# Side-chain replacements in a minibinder against a DUF167 domain protein

The target, a DUF167 domain protein: MPCLMASPLAARFIASKPGSLSVGFVQLQLRVKAGTSKDREGILAVTDRAIELCVAAQPRHGEANKAVVQALSNAIGIPKSRFRFVSGIKSRDKVVAIGDIQGDGPEYTETILRLLREASHRTLTP

The starting design, an 80-residue minibinder: QLVTEEELRELAKKLKKAIEAGEKEMRKAYGEVMRAIKRSFPNEDQLALFQYYFAEEVGEEAEIIERQNRLAAKWIAENQ

Co-folded model of the target and the binder:
């Protein structure tokens, strides 16, 4: 039986063509807590299986999702337009894709994870 | 045998149209998607590619994307 709903990794490069390292997108597994205090907003942690975020916006799908994209955009340093929700729009467990990857996909994925971990340290240590 | 990008994009268009048409057509189209993905290895990547192309096809239509997600969950539950 296929396991089609969950990835074991917080971030993965998905090649558009088998064997490609340069054409595809980066998939992020998110766990989002909405309606938190402003002091706790941001990237909380990067685990093996998820990027955990808190956002102050209320848990309405449009507001929380905009805040999630803003937090990711700030942490990774790319424009909000590069992010697309592919799953979990009304759920705490969300999947977001970063498209239009140029260059080495796996290396870019590692860079994204590093930037997200750095952001998580800033959230926890003012 | 891997499902091609063109095939996945066509399945995405078919699913979007089927979701707009109603529950019966939606389930039929999603079955077609899942059978195609199941034939491919690794099927986790093929599902991720399909979801990416489907989101591209639908754009910011959140309700349509959530319908696809609920279909995936229901299909998995019914085919275990």
């Amino acid at each position: 039986m296929p396991c089609l709903m969950a990835s074991p990794l917080a971030a993965r490069f998905i090649a558009s063509k088998p064997g490609s390292l340069s054409v595809g997108f980066v998939q992020l597994q998110l766990r989002v807590k909405a309606g938190t205090s402003k002091d706790r907003e941001g990237i909380l942690a990067v685990t093996d299986r998820a990027i955990e975020l808190c956002v102050a916006a209320q848990p309405r799908h449009g507001e929380a999702n905009k805040a999630v994209v803003q937090a990711l955009s700030n942490a990774i340093g790319i424009p909000k337009s590069r992010f697309r929700f592919v799953s979990g729009i009304k759920s705490r467990d969300k999947v977001v894709a970063i498209g239009d990857i140029q260059g080495d996909g796996p290396e870019y994925t590692e860079t994204i994870l590093r930037l997200l971990r750095e952001a998580s340290h800033r959230t926890l240590t003012p | 045998q891997l499902v091609t990008e063109e095939e996945l994009r066509e399945l995405a268009k078919k699913l979007k149209k089927a979701i707009e048409a109603g529950e019966k057509e939606m389930r039929k189209a999603y079955g077609e998607v899942m059978r195609a993905i199941k034939r491919s290895f690794p099927n986790e990547d093929q599902l991720a590619l399909f979801q990416y192309y489907f989101a591209e096809e639908v754009g910011e239509e959140a309700e349509i994307i959530e319908r696809q997600n609920r279909l995936a969950a229901k299909w998995i539950a019914e085919n275990q």

The site is built mostly from strands and their adjoining loops. Binder helix 3 lies across the strands, meeting target R12, I14, F25, R84, V86 and A97. Helix 4 reaches the loop at target I89 and K90, and the binder's N-terminus touches target P18. Throughout, residues belong to the binder unless marked as the target's.

Every structure and outcome here reflects how a prediction model sees the interface, and none is a laboratory measurement. Each trial alters the best design so far, called the template, and is compared with it.

## Trial 1

Problem: What does M34R/E56Q, in helices 2 and 3, do to the starting design?

Solution: It comes out far behind in the prediction. In the template, M34 grazes target L4 and E56 rests against target R84, but the variant cannot be placed reliably. A new charge beside a leucine or the loss of an acid beside an arginine could be responsible.

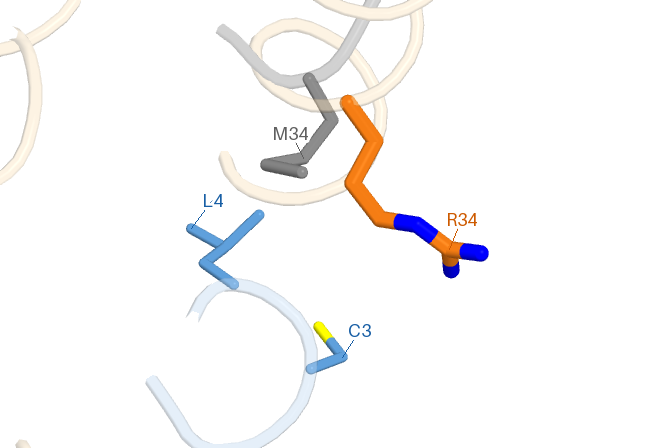
M34R near target C3 and L4, with the old side chain gray, the new one orange and target residues blue. The close-ups each come from a single predicted structure, whose polar contacts are dashed; the text follows the consensus of the predictions, so the two can differ.

## Trial 2

Problem: How does A62L/A73V, enlarging two alanines in helix 4, fare?

Solution: The score is about level, so the template stays. L62 meets target I89 as the alanine does, and V73 brushes target P2. The binder shifts: R70 nears the like charge of target K90, E56 leaves target R84, and E66 loses its hydrogen bonds to the target backbone. These changes may offset any benefit of the added bulk.

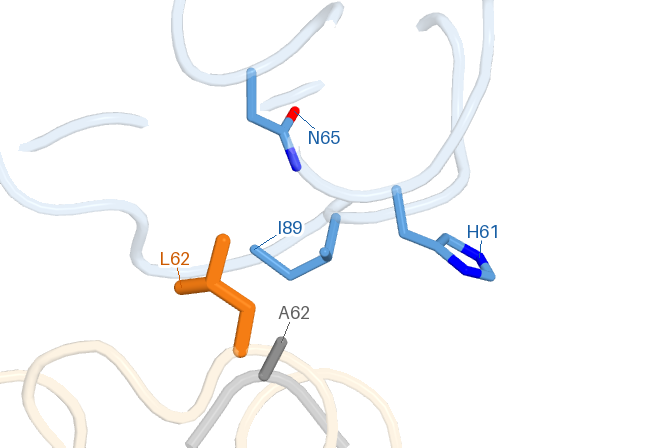
A62L with target H61, N65 and I89.

## Trial 3

Problem: A48W/A55W puts two tryptophans on helix 3. What follows?

Solution: The pair is computed to be strongly unfavorable. A48 sits against target I14, and A55 against target R84 and V86, whereas the variant has no dependable binding mode. The helix probably lies too close to the strands to accommodate an indole ring at one or both positions.

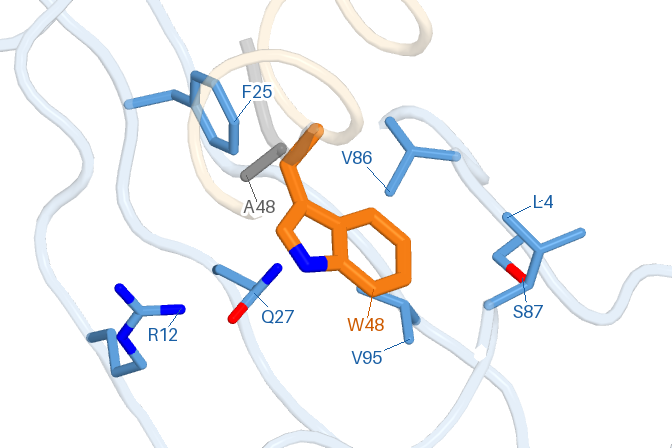
A48W among target R12, F25, Q27 and V86.

## Trial 4

Problem: What is the effect of K74Q, which removes a charge from helix 4?

Solution: The prediction hardly moves, and the template is kept. Neither side chain touches the target steadily, as would suit an exposed, tolerant position. E66 loses its hydrogen bond to the backbone of target K90 at no evident cost.

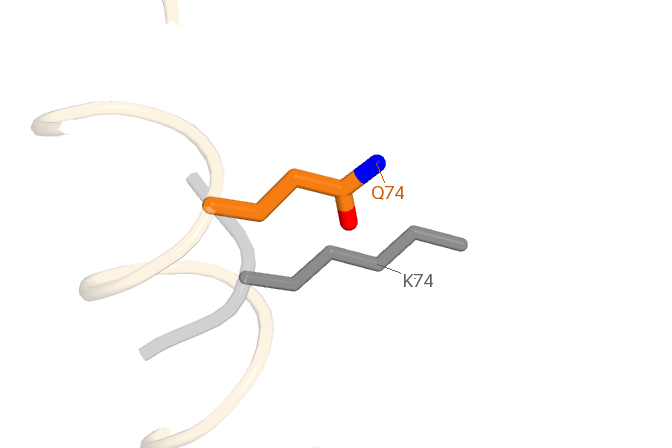
K74Q, with no target residue near enough to draw.

## Trial 5

Problem: How does A48L/E56Q, both in helix 3, compare with the template?

Solution: It is inferior by the score. The template sets A48 against target I14 and E56 against target R84, but the variant's placement is uncertain. Leucine may crowd the strands, and glutamine gives up the attraction to arginine. Since E56Q also has a partner in trial 1, its own effect remains unknown.

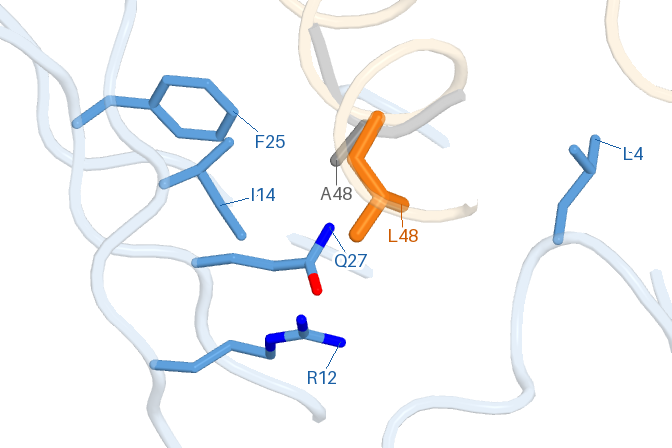
A48L with target R12, I14, F25 and Q27.

## Trial 6

Problem: What happens with A55I/A62R, in helices 3 and 4?

Solution: The variant is less likely to bind, by the model. A55 lies on target R84 and V86, and A62 on target I89; once they are replaced, no convincing complex forms. Branched isoleucine may fit poorly, or arginine may be repelled by nearby target K90. Bulk alone at 62 seems a weaker explanation, since leucine is tolerated there.

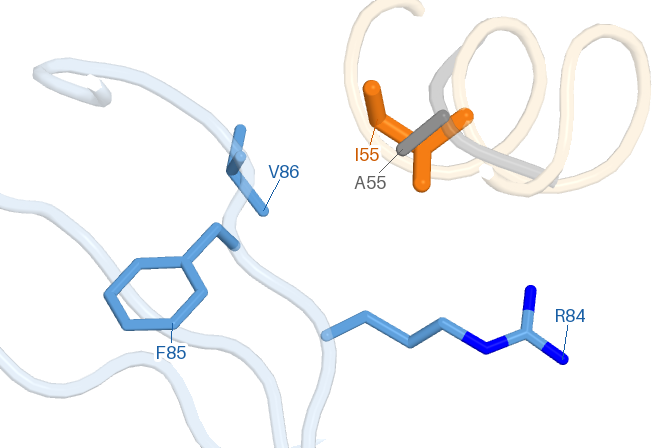
A55I beside target R84, F85 and V86.

## Trial 7

Problem: A18G removes a methyl group from helix 1. How does the design respond?

Solution: It falls far behind in the prediction. A18 has no lasting contact with the target, yet the variant finds no reliable position, so direct contacts do not explain the result. Glycine favors helices much less than alanine and may weaken the fold that supports the binding face.

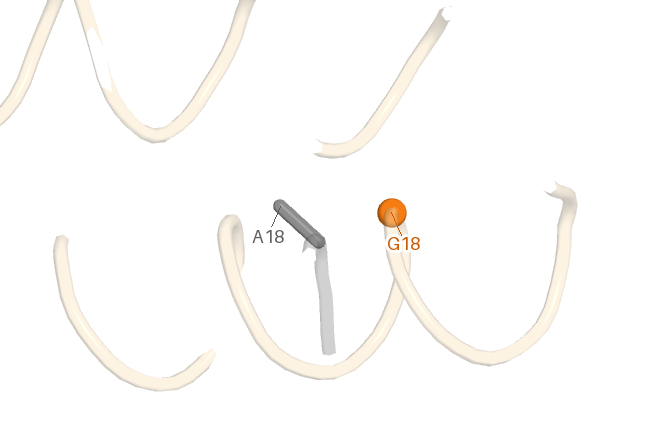
A18G laid onto the template's pose, with no target residue in drawing range.

## Trial 8

Problem: What comes of I65F/N79M, in helix 4 and the C-terminal loop?

Solution: The result is roughly a tie, and neither replacement is kept. F65 retains the isoleucine's contact with target I89 and also reaches target F85, while position 79 stays off the interface. Y52 loses touch with target G99. There appears to be room for a ring at 65, without a clear reward.

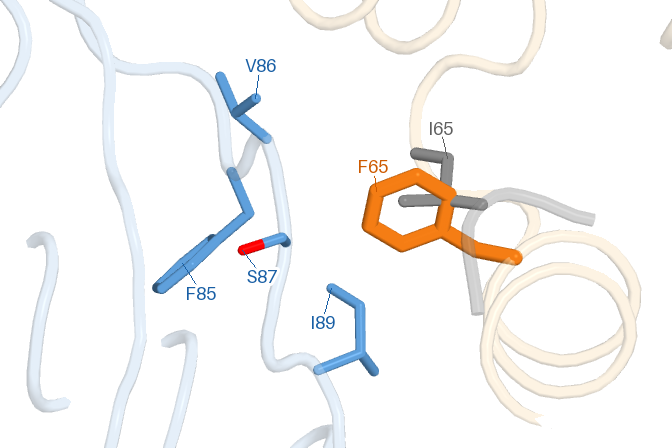
I65F with target F85, V86, S87 and I89.

## Trial 9

Problem: Where does A72Y/Q80I, in helix 4 and at the C-terminus, leave the design?

Solution: About where it was by the score, so the template stands. Neither position engages the target steadily, before or after. Y52 parts from target G99, E56 from target R84, and E66 loses its hydrogen bond to the backbone of target I89, all with little net effect.

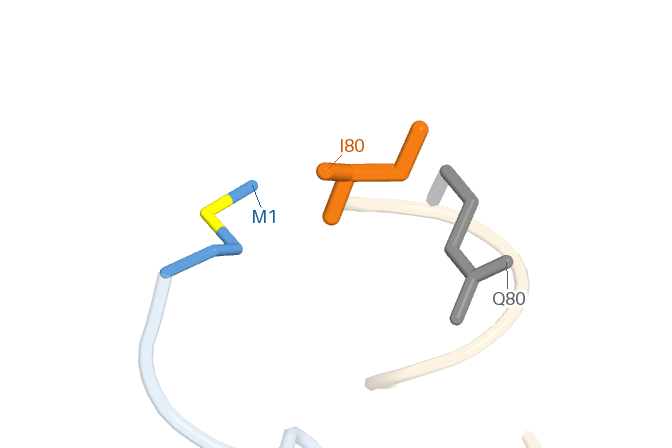
Q80I with target M1.

## Trial 10

Problem: How does V3F/N43R, in the N-terminal loop and helix 3, fare?

Solution: It comes out far ahead in the prediction and becomes the template. Unlike the valine, F3 lies against target P18, while R43 gives up the asparagine's contact with target L4. The binder shifts, bringing L8 onto target S16 and F41 onto target S16 and K17, as Y52 leaves target G99 and E66 leaves target K90. A closer fit to the target's S16–P18 loop may explain the gain, but this trial cannot assign it to either replacement.

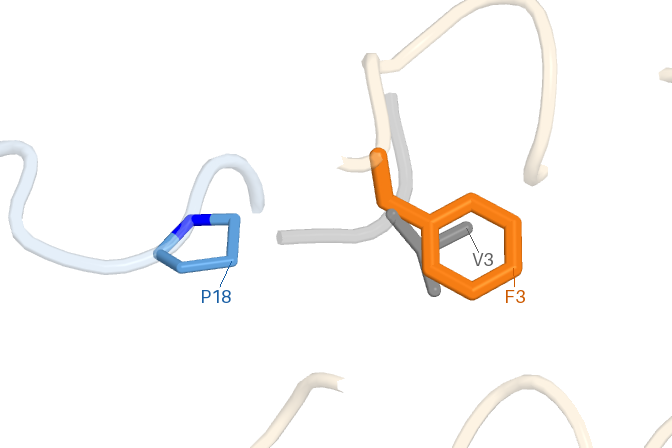
V3F near target P18, with the old binder laid onto the new pose.

## Trial 11

Problem: What does E66S, in helix 4, do to the new template?

Solution: The replacement is computed to be highly unfavorable. E66 hydrogen-bonds to the backbone of target G88 and I89, and with serine the model cannot settle on a complex. A carboxylate is a good acceptor for exposed loop amides, and serine is probably too short to reach them.

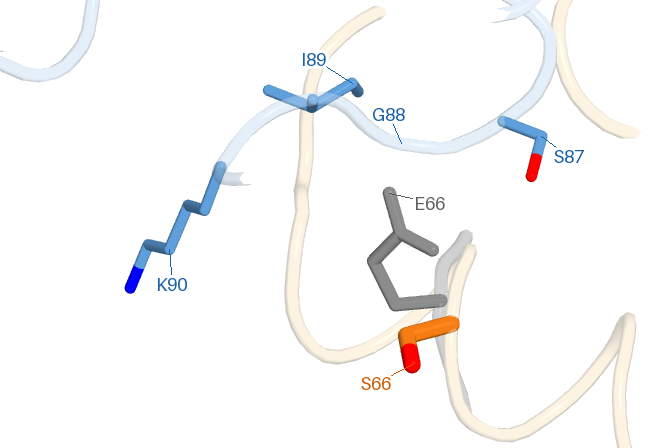
E66S beside target S87, G88, I89 and K90.

## Trial 12

Problem: F41I/Q51M alters helix 3 and the loop before it. What is the outcome?

Solution: By the model, binding is much less likely. F41 covers target S16, K17 and P18, none of which I41 holds. Position 51 moves from target V86 to target L4 and M5. The binder shifts, losing the E44 backbone hydrogen bond to target R12 and the Y53 hydrogen bond to target S16. Isoleucine may lack the ring's reach, and methionine may favor a different hydrophobic patch.

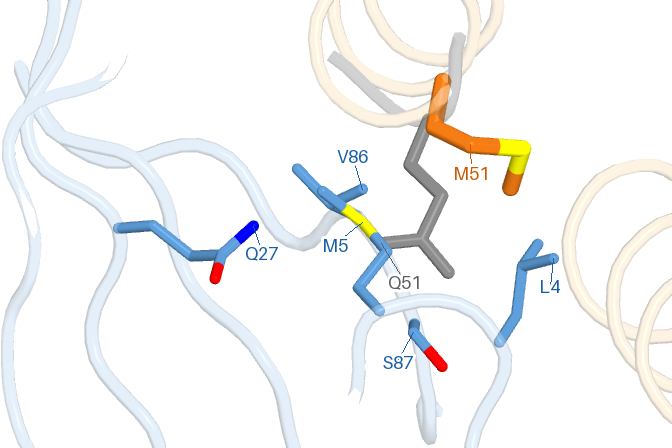
Q51M with target L4, M5, Q27 and V86.

## Trial 13

Problem: How does F41H/N69D, in that same loop and helix 4, compare?

Solution: It is far inferior by the score. H41 keeps target P18 but loses target S16 and K17. N69 hydrogen-bonds to the backbone of target V86, whereas D69 bonds to target S87 and the backbone of target G88. Even a new salt bridge from E66 to target K90 does not compensate. The smaller, more polar ring may be at fault, or the loss of asparagine's donor group.

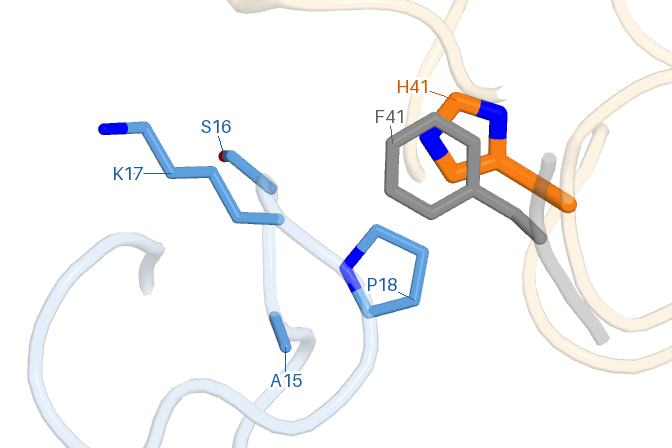
F41H with target A15, S16, K17 and P18.

## Trial 14

Problem: What results from F54L/I65F, in helices 3 and 4?

Solution: The prediction puts it far behind. Position 54 makes no steady target contact in either form. F65 keeps target I89 and adds target V86, and E5 gains a hydrogen bond to target S16, so the contacts do not explain the drop. Because I65F is tolerated in trial 8, suspicion falls on F54L disturbing the binder's own packing, although the templates differ.

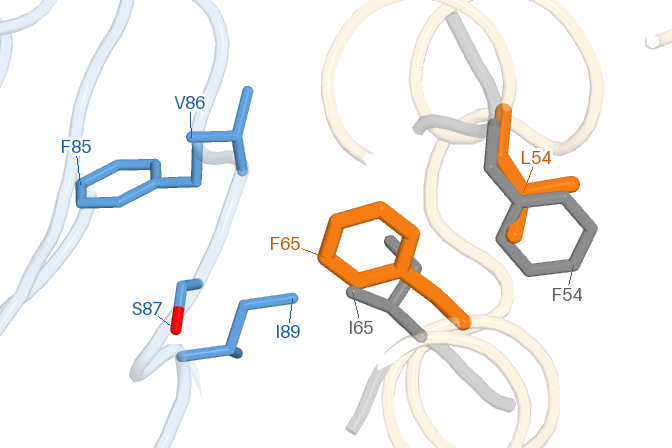
I65F and F54L, with target F85, V86, S87 and I89.

## Trial 15

Problem: What is the effect of Y30F/G31L, at neighboring positions in helix 2?

Solution: The pair is computed to be favorable, and both replacements enter the template. Neither position has a steady target contact before or after, and L8 merely loses touch with target S16. The cause may therefore be internal: leucine suits a helix better than glycine, and greater hydrophobicity at either position could improve the core.

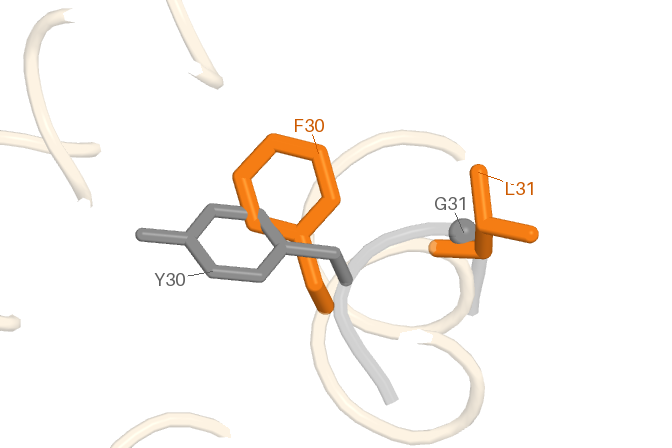
Y30F and G31L, with no target residue close enough to show.

## Trial 16

Problem: How does the design respond to E5D/F41N, in helix 1 and the loop before helix 3?

Solution: It becomes much less likely to bind, by the model. E5 touches and hydrogen-bonds to target S16, which the shorter D5 only skims. N41 loses the phenylalanine's hold on target S16, K17 and P18. Hydrogen bonds from Q51 to target Q27 and from Y53 to target S16 also disappear. Both replacements withdraw from the same target loop, so either could contribute.

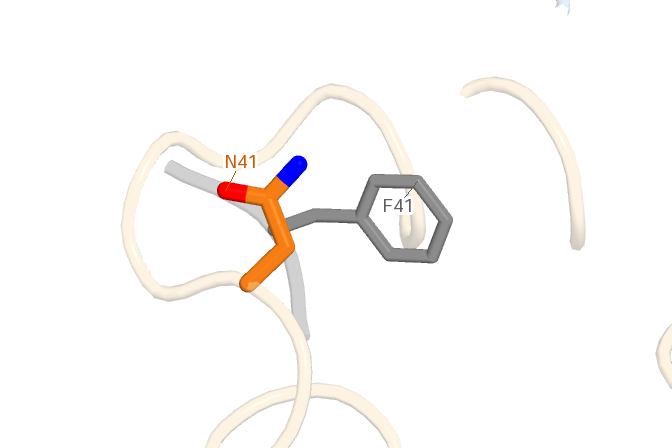
F41N, with the old binder laid onto the new pose and no target residue near enough to draw.

## Trial 17

Problem: What happens with Y52E, in the middle of helix 3?

Solution: The score marks it as greatly inferior. Y52 rests on target F25 and A97, and the glutamate variant yields no trustworthy arrangement. This nonpolar patch presumably suits a broad aromatic ring, whereas a carboxylate would pay heavily to shed its water there.

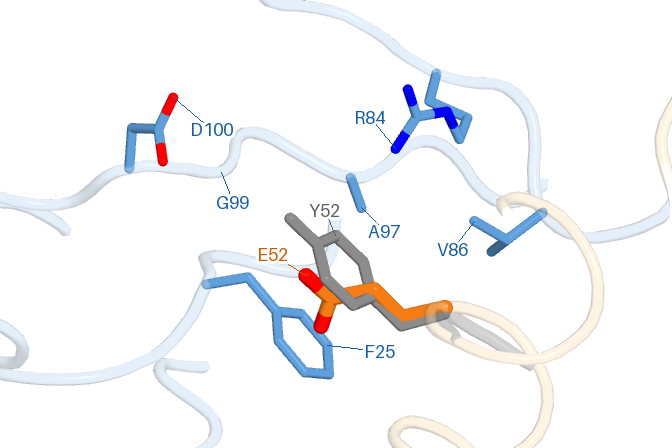
Y52E laid onto the template's pose, with target F25, R84, V86 and A97.

## Trial 18

Problem: R43F/Q51L makes helix 3 more hydrophobic. How does it fare?

Solution: It is computed to be very unfavorable. Position 43 stays clear of the target. L51 keeps target V86 and adds target L4 and M5, but cannot make the glutamine's hydrogen bond to target Q27. F41 also comes away from target S16, K17 and P18. These losses seem to outweigh a new salt bridge between E60 and target R84, though neither replacement is tested alone.

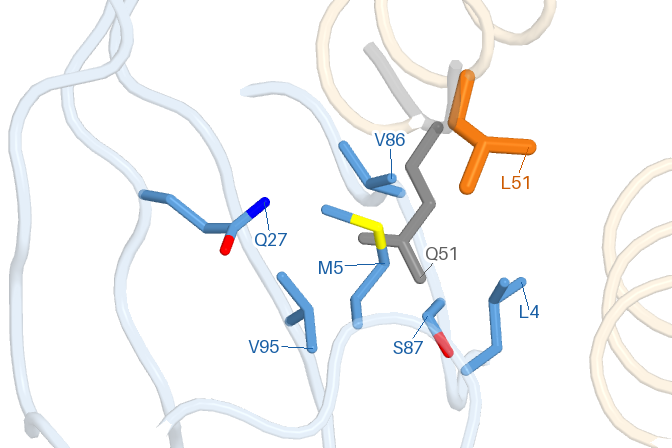
Q51L with target L4, M5, Q27 and V86.

## Trial 19

Problem: What does F3V, restoring the original residue in the N-terminal loop, do?

Solution: It is superior by the score and is kept. In this template F3 only grazes target P18, as does V3, but with valine L2 settles against that proline. The smaller neighbor may leave it room. Phenylalanine is thus unnecessary here, which hints that N43R matters in trial 10, although helix 2 has changed in between.

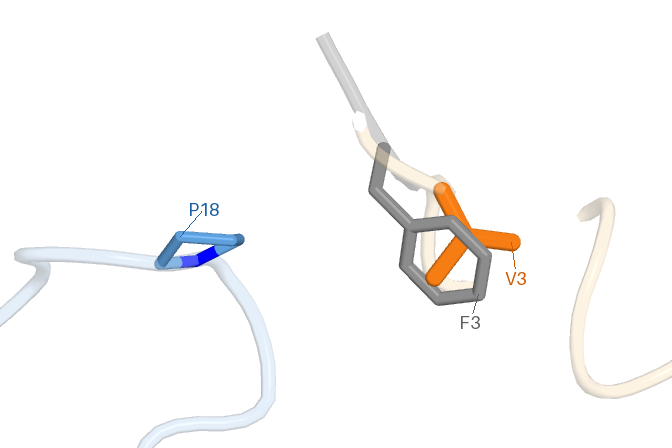
F3V near target P18.

## The final design

The overall best design comes from trial 19. It differs from the start by Y30F/G31L/N43R and comes out far ahead of it in the prediction, with a confidently modelled interface. None of these side chains contacts the target steadily, so they probably act through the binder's shape or positioning.

Its sequence: QLVTEEELRELAKKLKKAIEAGEKEMRKAFLEVMRAIKRSFPREDQLALFQYYFAEEVGEEAEIIERQNRLAAKWIAENQ

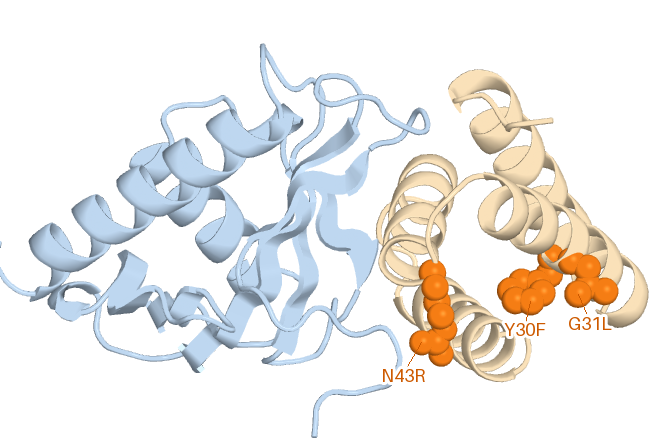
The final complex, with the target pale blue, the binder pale orange and side chains that differ from the start as orange spheres.

## What this target wants from a binder

The predictions favor a helix lying close along the target's strands. L49 and aromatic Y52 cover the nonpolar surface formed by target I14, F25 and A97, with small alanines at 48 and 55. Acids flank this patch, D45 pairing with target R12 and E56 with target R84. Glutamine appears to suit position 51, beside target V86 and Q27.

At the target's S16–P18 loop, they favor phenylalanine at 41, supported by L2, E5 and Y53. On helix 4, nonpolar residues at 62 and 65 meet target I89, and N69 hydrogen-bonds to the backbone of target V86. Glutamate is strongly preferred to serine at 66, even though it is not among the final design's steady contacts.

The clearest things to avoid, by the model, are glutamate at 52, serine at 66 and glycine at 18. Paired replacements also argue, less directly, against bulk at 48 and 55, smaller residues at 41, hydrophobic residues at 51 and leucine in place of F54.